# Mutating an antibody Fv against a hemerythrin family protein

The binder covers a largely helical surface of a hemerythrin family protein from Desulfuromonadia, where glutamines and charged side chains lie among hydrophobic ones. Every structure and binding outcome described here comes from computation, not experiment.

Target sequence: MALISWSDSLSVKVKQFDDQHKKLVDMVNQLFDAMKAGKGNQVMGDILKSLIQYTQTHFAAEERIMKQYGYPDFEAHKKEHNALVMQVLDLQKQFQEGKAVLTQNVMTFLRDWLSKHIQGDDKKYGVYLNGKGVS

Starting Fv: VH: EVQLVESGGVLVKPGGSLKLSCAASGFTFSNYQMSWVRQTPEKRLEWVATISASGSQTYYTDDVKGRFTVSRDNARNNLFLQMSHLRSEDTGIYYCSREIGISAIDFWGRGTTLTVSS VL: DIQMTQSPTSLSVSVGETVTITCRISENTRLLLAWYQQKEGKSPQLLVYAAGRLADGVPSRFSGSGSGTQYSLKINSLQSEDFGNYYCQHNYGFALTFGGGTKVEIK

Predicted structure:
Amino acid sequence: MALISWSDSLSVKVKQFDDQHKKLVDMVNQLFDAMKAGKGNQVMGDILKSLIQYTQTHFAAEERIMKQYGYPDFEAHKKEHNALVMQVLDLQKQFQEGKAVLTQNVMTFLRDWLSKHIQGDDKKYGVYLNGKGVS
Amino acid sequence: EVQLVESGGVLVKPGGSLKLSCAASGFTFSNYQMSWVRQTPEKRLEWVATISASGSQTYYTDDVKGRFTVSRDNARNNLFLQMSHLRSEDTGIYYCSREIGISAIDFWGRGTTLTVSS
Amino acid sequence: DIQMTQSPTSLSVSVGETVTITCRISENTRLLLAWYQQKEGKSPQLLVYAAGRLADGVPSRFSGSGSGTQYSLKINSLQSEDFGNYYCQHNYGFALTFGGGTKVEIK
Repeated sequence: MALISWSDSLSVKVKQFDDQHKKLVDMVNQLFDAMKAGKGNQVMGDILKSLIQYTQTHFAAEERIMKQYGYPDFEAHKKEHNALVMQVLDLQKQFQEGKAVLTQNVMTFLRDWLSKHIQGDDKKYGVYLNGKGVS
Repeated sequence: EVQLVESGGVLVKPGGSLKLSCAASGFTFSNYQMSWVRQTPEKRLEWVATISASGSQTYYTDDVKGRFTVSRDNARNNLFLQMSHLRSEDTGIYYCSREIGISAIDFWGRGTTLTVSS
Repeated sequence: DIQMTQSPTSLSVSVGETVTITCRISENTRLLLAWYQQKEGKSPQLLVYAAGRLADGVPSRFSGSGSGTQYSLKINSLQSEDFGNYYCQHNYGFALTFGGGTKVEIK
């Protein structure tokens, strides 16, 4: 059973970013599966690092197109991206130091943040980009 | 106390081979991604290689691909760099490095000096 | 290709002055920028990570700032023990890239 099931409710109506969001969903699900399977800390740490690195690449791609098309809420959206990156970096540091473990609560946090970000903030830029002829 | 102690650096002729070692202590070594970073005689810092916490993923700067292999022994808390086809531009101080998150190196070893000269 | 420009290459300053070192990167680094200090004969030491987070034990006179493609390290009221080389470092796609360094000399 996947932690996050992709559905049309997550679509931002821009294929590039739907594809990238699906990849993020897959990575969060991989981390959840590793946690359920009792994988060692180094395996889960590797998956978490890959997730964080891809999140960076994804956010950079979103910000690039928002700036290219003059998205009015660009600075607010970028600020939210920076806040998320800081949250997951703090989690990773705590995990490395033995101060946190991947638990159901941590996985719920990652699920909720990703879904809320996509459905709230990312859908707004999707509507804007569609108005500019991007889909 | 976190300690990273490199060894194995010597004078080697061009084309030679060498294996560097790093003994880690004072932390849970297997929780951390580790890197090798070298410092040239001109004091430039150059990333060489990175190995994931499990050892399943390795990354190399383009200059060293095919010549260097990074590896780790999590049971013995050791990081290694196997080098071959050494060139004069490989000369420098090689640091064993512990990565924090995906953004920084929070602990550097004392370094081991490699000189590649005829 | 990621271009990374650190400036200035050297500074000659007096104790008590405020110093700013700048790092420009050709691509958005998303706050994955760190600053290191290397004193003569020593290994580098982390000062700042994630663009603005001070590493443990680093004096509060050091601060990092910036976003996107431009980042700065600031040393308020420079002390005699602060001389040495300073490096920025960026992580992009699992590759680490270091700036060319800034030599800070006490006048």

The prefixes H: and L: mark the binder's heavy and light chains, each numbered sequentially, and target residues carry no prefix. Each variant is built from and compared with the template, the best design so far.

## H:serine 30 to alanine, H:isoleucine 100 to valine and H:glycine 101 to glutamate

H:Ser30 in CDR-H1 grazes Gln42. In CDR-H3, H:Ile100 rests against Lys93 and the H:Gly101 backbone hydrogen-bonds to Gln96. What these mutations produce is far weaker predicted binding, and the template stands. No reliable pose emerges. Glutamate may not fit where glycine sits, but the effects cannot be separated.

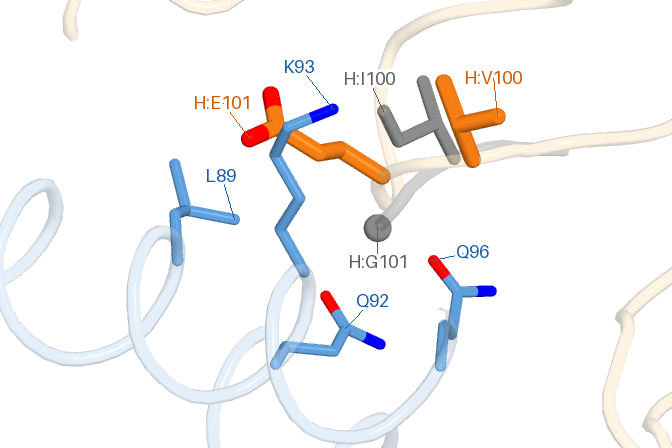
H:glycine 101 to glutamate and H:isoleucine 100 to valine near Gln92, Lys93 and Gln96, with old side chains gray, new ones orange and target residues blue. In every panel, a dashed line is a polar contact in that particular model; the text counts only contacts that most of the models share.

## H:tyrosine 32 to lysine

H:Tyr32 in CDR-H1 lies against Gln96. By the model's reckoning, the lysine variant is a far weaker binder than the template, and it is discarded. It cannot be placed confidently on the target; plausibly, a flexible cation cannot replace the ring's broad packing surface.

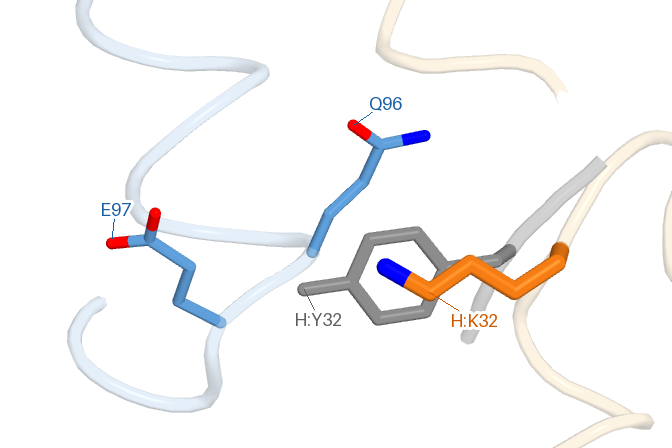
H:tyrosine 32 to lysine beside Gln96 and Glu97.

## H:serine 52 to leucine, H:glycine 101 to lysine and L:arginine 53 to glycine

H:Ser52 in CDR-H2 hydrogen-bonds to Asp46, and the H:Gly101 backbone to Gln96. L:Arg53 in CDR-L2 contacts Met86 and forms a salt bridge with Asp90. Incorporating these mutations is predicted to reduce affinity sharply, so none is kept. The binding mode is uncertain. Both variants replacing H:Gly101 fare badly, although neither isolates it.

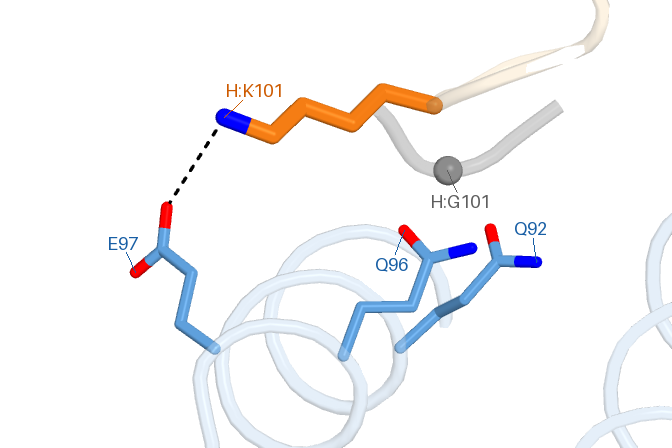
H:glycine 101 to lysine near Gln92, Gln96 and Glu97.

## H:serine 54 to aspartate, L:leucine 31 to methionine and L:glycine 93 to histidine

H:Ser54 in CDR-H2 touches Gln42 and hydrogen-bonds to Asp46. L:Leu31 in CDR-L1 meets Asn82 and Met86, while L:Gly93 in CDR-L3 skims Gln53. Bearing these substitutions, the Fv binds with roughly unchanged predicted strength, and the template remains.

L:Met31 preserves the leucine's contacts, and L:His93 finds no steady partner. H:Asp54 still touches Gln42 but puts like charge beside Asp46, which loses its hydrogen bonds to CDR-H2. The contacts do not explain why this costs so little.

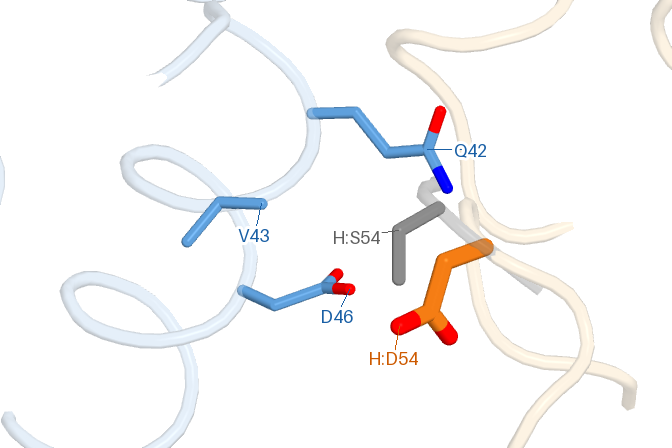
H:serine 54 to aspartate beside Gln42, Val43 and Asp46.

## L:arginine 30 to leucine

L:Arg30 in CDR-L1 lies along Gln56, Phe59 and Glu63, with a salt bridge to Glu63 and a hydrogen bond to Asn82. Under the mutation to leucine, predicted affinity goes up, and the variant becomes the template.

L:Leu30 packs against Phe59. Elsewhere, L:Asn28 reaches Ala60, and hydrogen bonds form from the L:Thr29 backbone to Gln56 and from framework L:Ser67 to Lys78. A compact hydrophobic side chain probably suits the phenyl ring and lets the loop settle, outweighing the lost salt bridge.

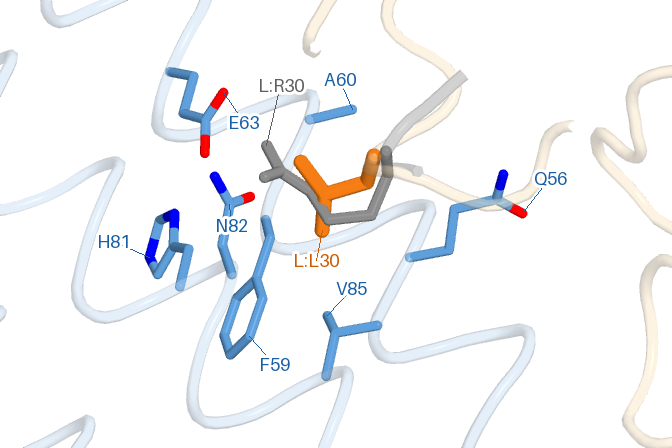
L:arginine 30 to leucine among Gln56, Phe59, Glu63 and Asn82.

## H:isoleucine 102 to valine

H:Ile102 in CDR-H3 sits against Lys49, Ile52 and Gln53. What valine produces is essentially unaltered binding in the model, so isoleucine stays. H:Val102 contacts Ile52, Gln53 and Leu89, and its backbone hydrogen-bonds to Gln92. These gains may offset the lost Lys49 contact.

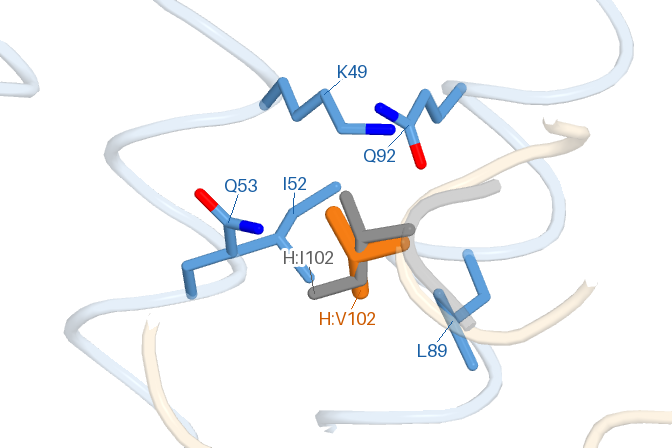
H:isoleucine 102 to valine among Lys49, Ile52, Gln53, Leu89 and Gln92.

## H:isoleucine 100 to leucine

In the current template, H:Ile100 only brushes Gln96. By the model's reckoning, the leucine variant is the stronger binder, and it is carried forward. H:Leu100 packs against Lys93, and the H:Ile102 backbone gains a hydrogen bond to Gln92. Moving the branch away from the backbone may help the side chain reach the lysine's aliphatic stem.

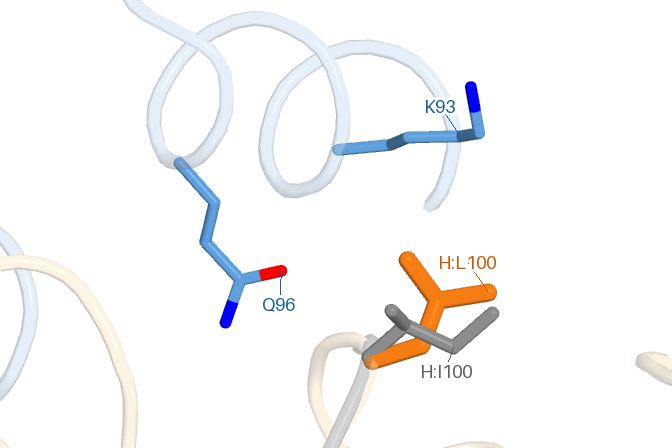
H:isoleucine 100 to leucine near Lys93 and Gln96.

## L:threonine 29 to isoleucine

L:Thr29 in CDR-L1 hydrogen-bonds to Gln56 through its backbone. Incorporating isoleucine is not expected to alter affinity appreciably, and the template is retained. The bond survives, presumably because it needs no side-chain hydroxyl. Gln56 gains packing from L:Tyr92 but loses a backbone hydrogen bond from L:Asn91.

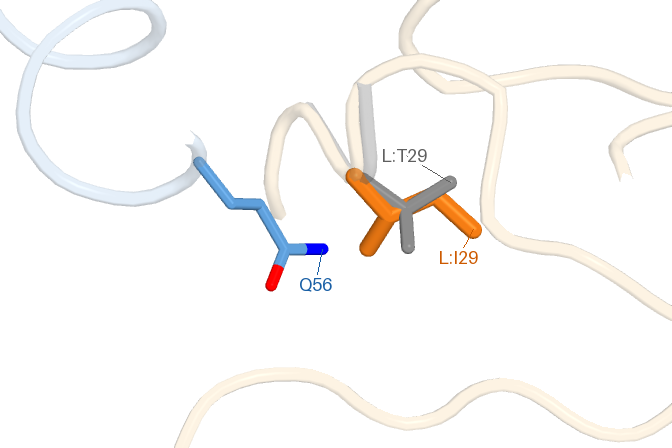
L:threonine 29 to isoleucine beside Gln56.

## H:serine 30 to aspartate

H:Ser30 makes only glancing contact with Gln42. Bearing aspartate here, the Fv binds with about the same computed strength, and the mutation is not adopted. H:Asp30 touches and hydrogen-bonds to Gln42, while framework L:Tyr49 meets Lys93. The new bond may only repay the cost of displacing water.

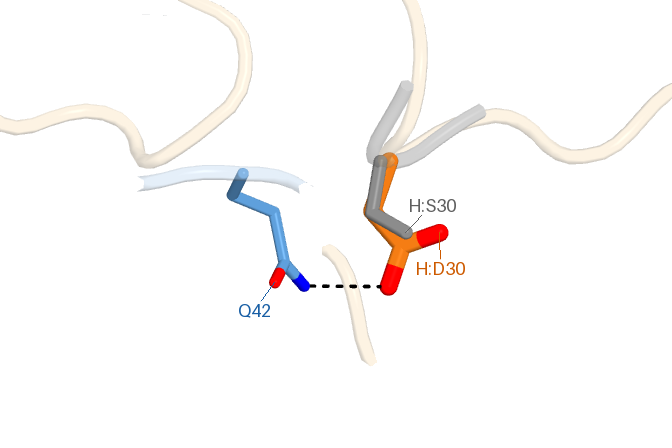
H:serine 30 to aspartate beside Gln42.

## H:serine 54 to threonine

H:Ser54 contacts Gln42 and hydrogen-bonds to Asp46 through backbone and side chain. Under the mutation to threonine, modelled affinity holds steady, and serine stays. H:Thr54 keeps the hydroxyl bond and packs against Gln42, Val43 and Asp46, perhaps balancing the loss of the backbone bond.

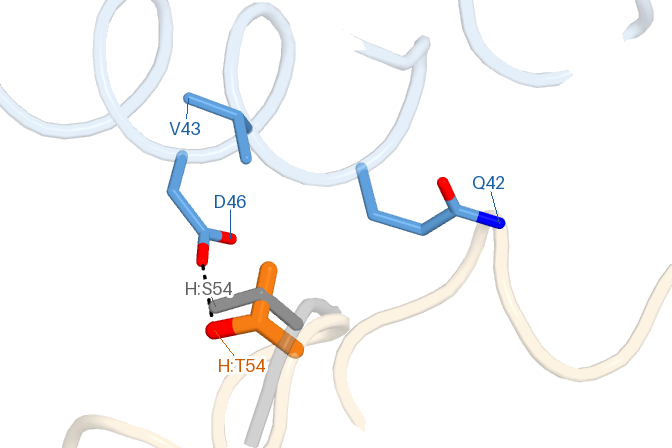
H:serine 54 to threonine beside Gln42, Val43 and Asp46.

## H:serine 54 to tyrosine

The same serine, next to Gln42 and Asp46, now becomes aromatic. What tyrosine produces is much the same predicted binding, leaving the template in place. H:Tyr54 rests on Gln42 and Val43 and keeps the backbone bond to Asp46, while L:Ser67 loses its bond to Lys78. Position 54 seems open enough to accept varied side chains.

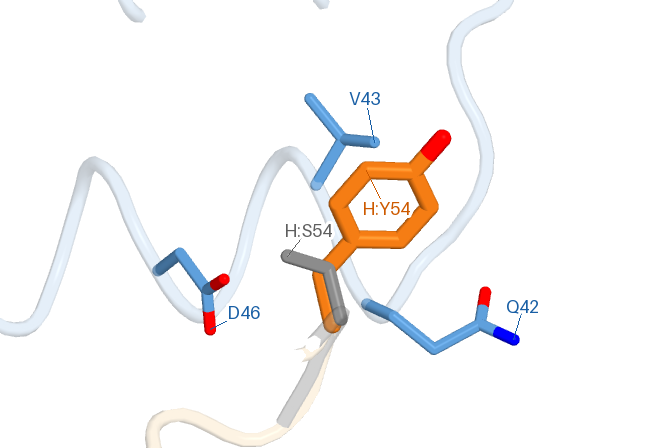
H:serine 54 to tyrosine near Gln42, Val43 and Asp46.

## H:serine 54 to threonine, L:threonine 29 to tyrosine and L:leucine 32 to isoleucine

H:Ser54 engages Gln42 and Asp46, the L:Thr29 backbone bonds to Gln56, and L:Leu32 in CDR-L1 spans Gln56 and Leu89. By the model's reckoning, this variant is a weaker binder than the template, and it is set aside.

H:Thr54 retains the Asp46 bonds, but L:Tyr29 scarcely reaches Gln56 and L:Ile32 loses Leu89. Elsewhere, H:Ile102 gains Leu89, L:Tyr92 gains Gln56, and L:Asn28 replaces L:Ser67 in bonding to Lys78. Since H:Thr54 alone is neutral, one or both light-chain mutations are probably responsible.

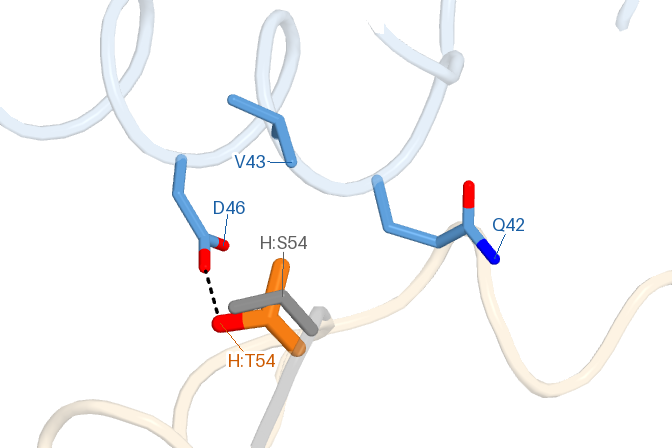
H:serine 54 to threonine with Gln42, Val43 and Asp46.

## L:leucine 31 to aspartate

L:Leu31 lies against Asn82 and Met86. Incorporating aspartate is predicted to reduce affinity, so leucine remains.

L:Asp31 forms a salt bridge with Lys78 and a hydrogen bond to Asn82 but leaves Met86. The L:Thr29 backbone switches from Gln56 to Lys78, L:Ser67 loses Lys78, and L:Tyr92 replaces L:Leu30 against Ala60. Hydrophobic cover of Met86 appears worth more than the polar gains, consistent with methionine being tolerated earlier.

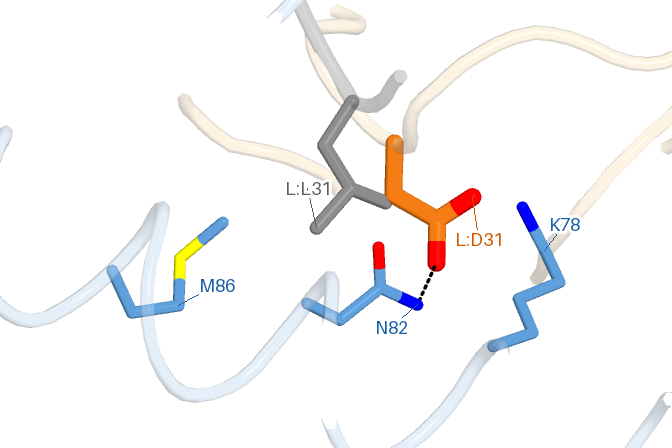
L:leucine 31 to aspartate among Lys78, Asn82 and Met86.

## H:glutamine 33 to glutamate, H:serine 52 to tyrosine and L:threonine 29 to isoleucine

H:Gln33 in CDR-H1 touches and hydrogen-bonds to Lys49, H:Ser52 now only grazes Asp46, and the L:Thr29 backbone bonds to Gln56. Bearing these substitutions, the Fv is predicted to bind more strongly, and it becomes the template.

H:Glu33 forms a salt bridge with Lys49 and a hydrogen bond to Gln96, despite lying near the like-charged Asp46. H:Tyr52 covers Asp46 and Lys49 and hydrogen-bonds to Gln53, while L:Ile29 keeps the backbone bond. H:Glu99 also gains a salt bridge to Lys49, H:Ile102 reaches Leu89, and L:Leu30 reaches Val85. Because L:Ile29 alone is neutral, the gain likely comes from enclosing Lys49, though neither heavy-chain mutation can be credited separately.

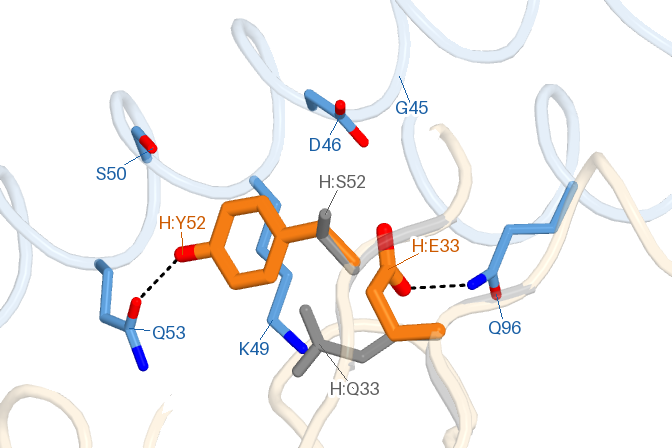
H:glutamine 33 to glutamate and H:serine 52 to tyrosine around Asp46, Lys49, Gln53 and Gln96.

## The final design and the target's preferences

This last template is the best overall, with far stronger predicted binding than the starting Fv. It carries H:Glu33, H:Tyr52, H:Leu100, L:Ile29 and L:Leu30.

Final Fv: VH: EVQLVESGGVLVKPGGSLKLSCAASGFTFSNYEMSWVRQTPEKRLEWVATIYASGSQTYYTDDVKGRFTVSRDNARNNLFLQMSHLRSEDTGIYYCSRELGISAIDFWGRGTTLTVSS VL: DIQMTQSPTSLSVSVGETVTITCRISENILLLLAWYQQKEGKSPQLLVYAAGRLADGVPSRFSGSGSGTQYSLKINSLQSEDFGNYYCQHNYGFALTFGGGTKVEIK

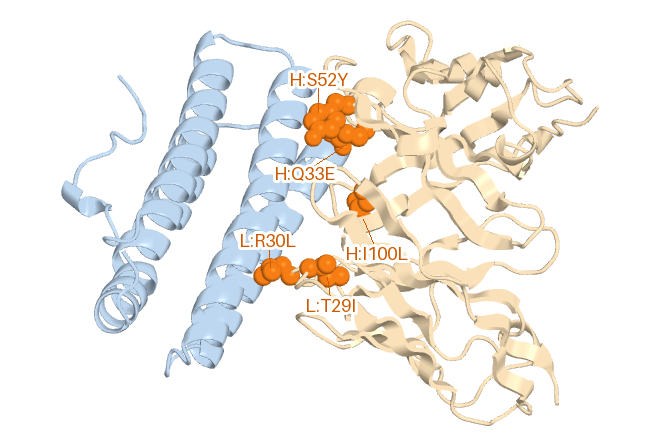
The final complex, with the target pale blue, the binder pale orange and the side chains that differ from the start as orange spheres.

In the light chain, the predictions favor hydrophobic side chains along CDR-L1: L:Leu30 against Phe59, Ala60 and Val85, L:Leu31 against Met86, and probably L:Leu32 against Leu89. In the heavy chain, they favor H:Tyr32 against Gln96, H:Leu100 against Lys93, and the acidic H:Glu33 together with the aromatic H:Tyr52 around Lys49. Isoleucine or valine serves at H:102, while the single mutations tried at H:30, H:54 and L:29 make little difference.

The predictions disfavor trading packing for charge at H:32 or L:31, even when L:31 gains a salt bridge. More tentatively, since the evidence comes from combined mutations, they favor keeping glycine at H:101 beside Gln96 and arginine at L:53 beside Asp90.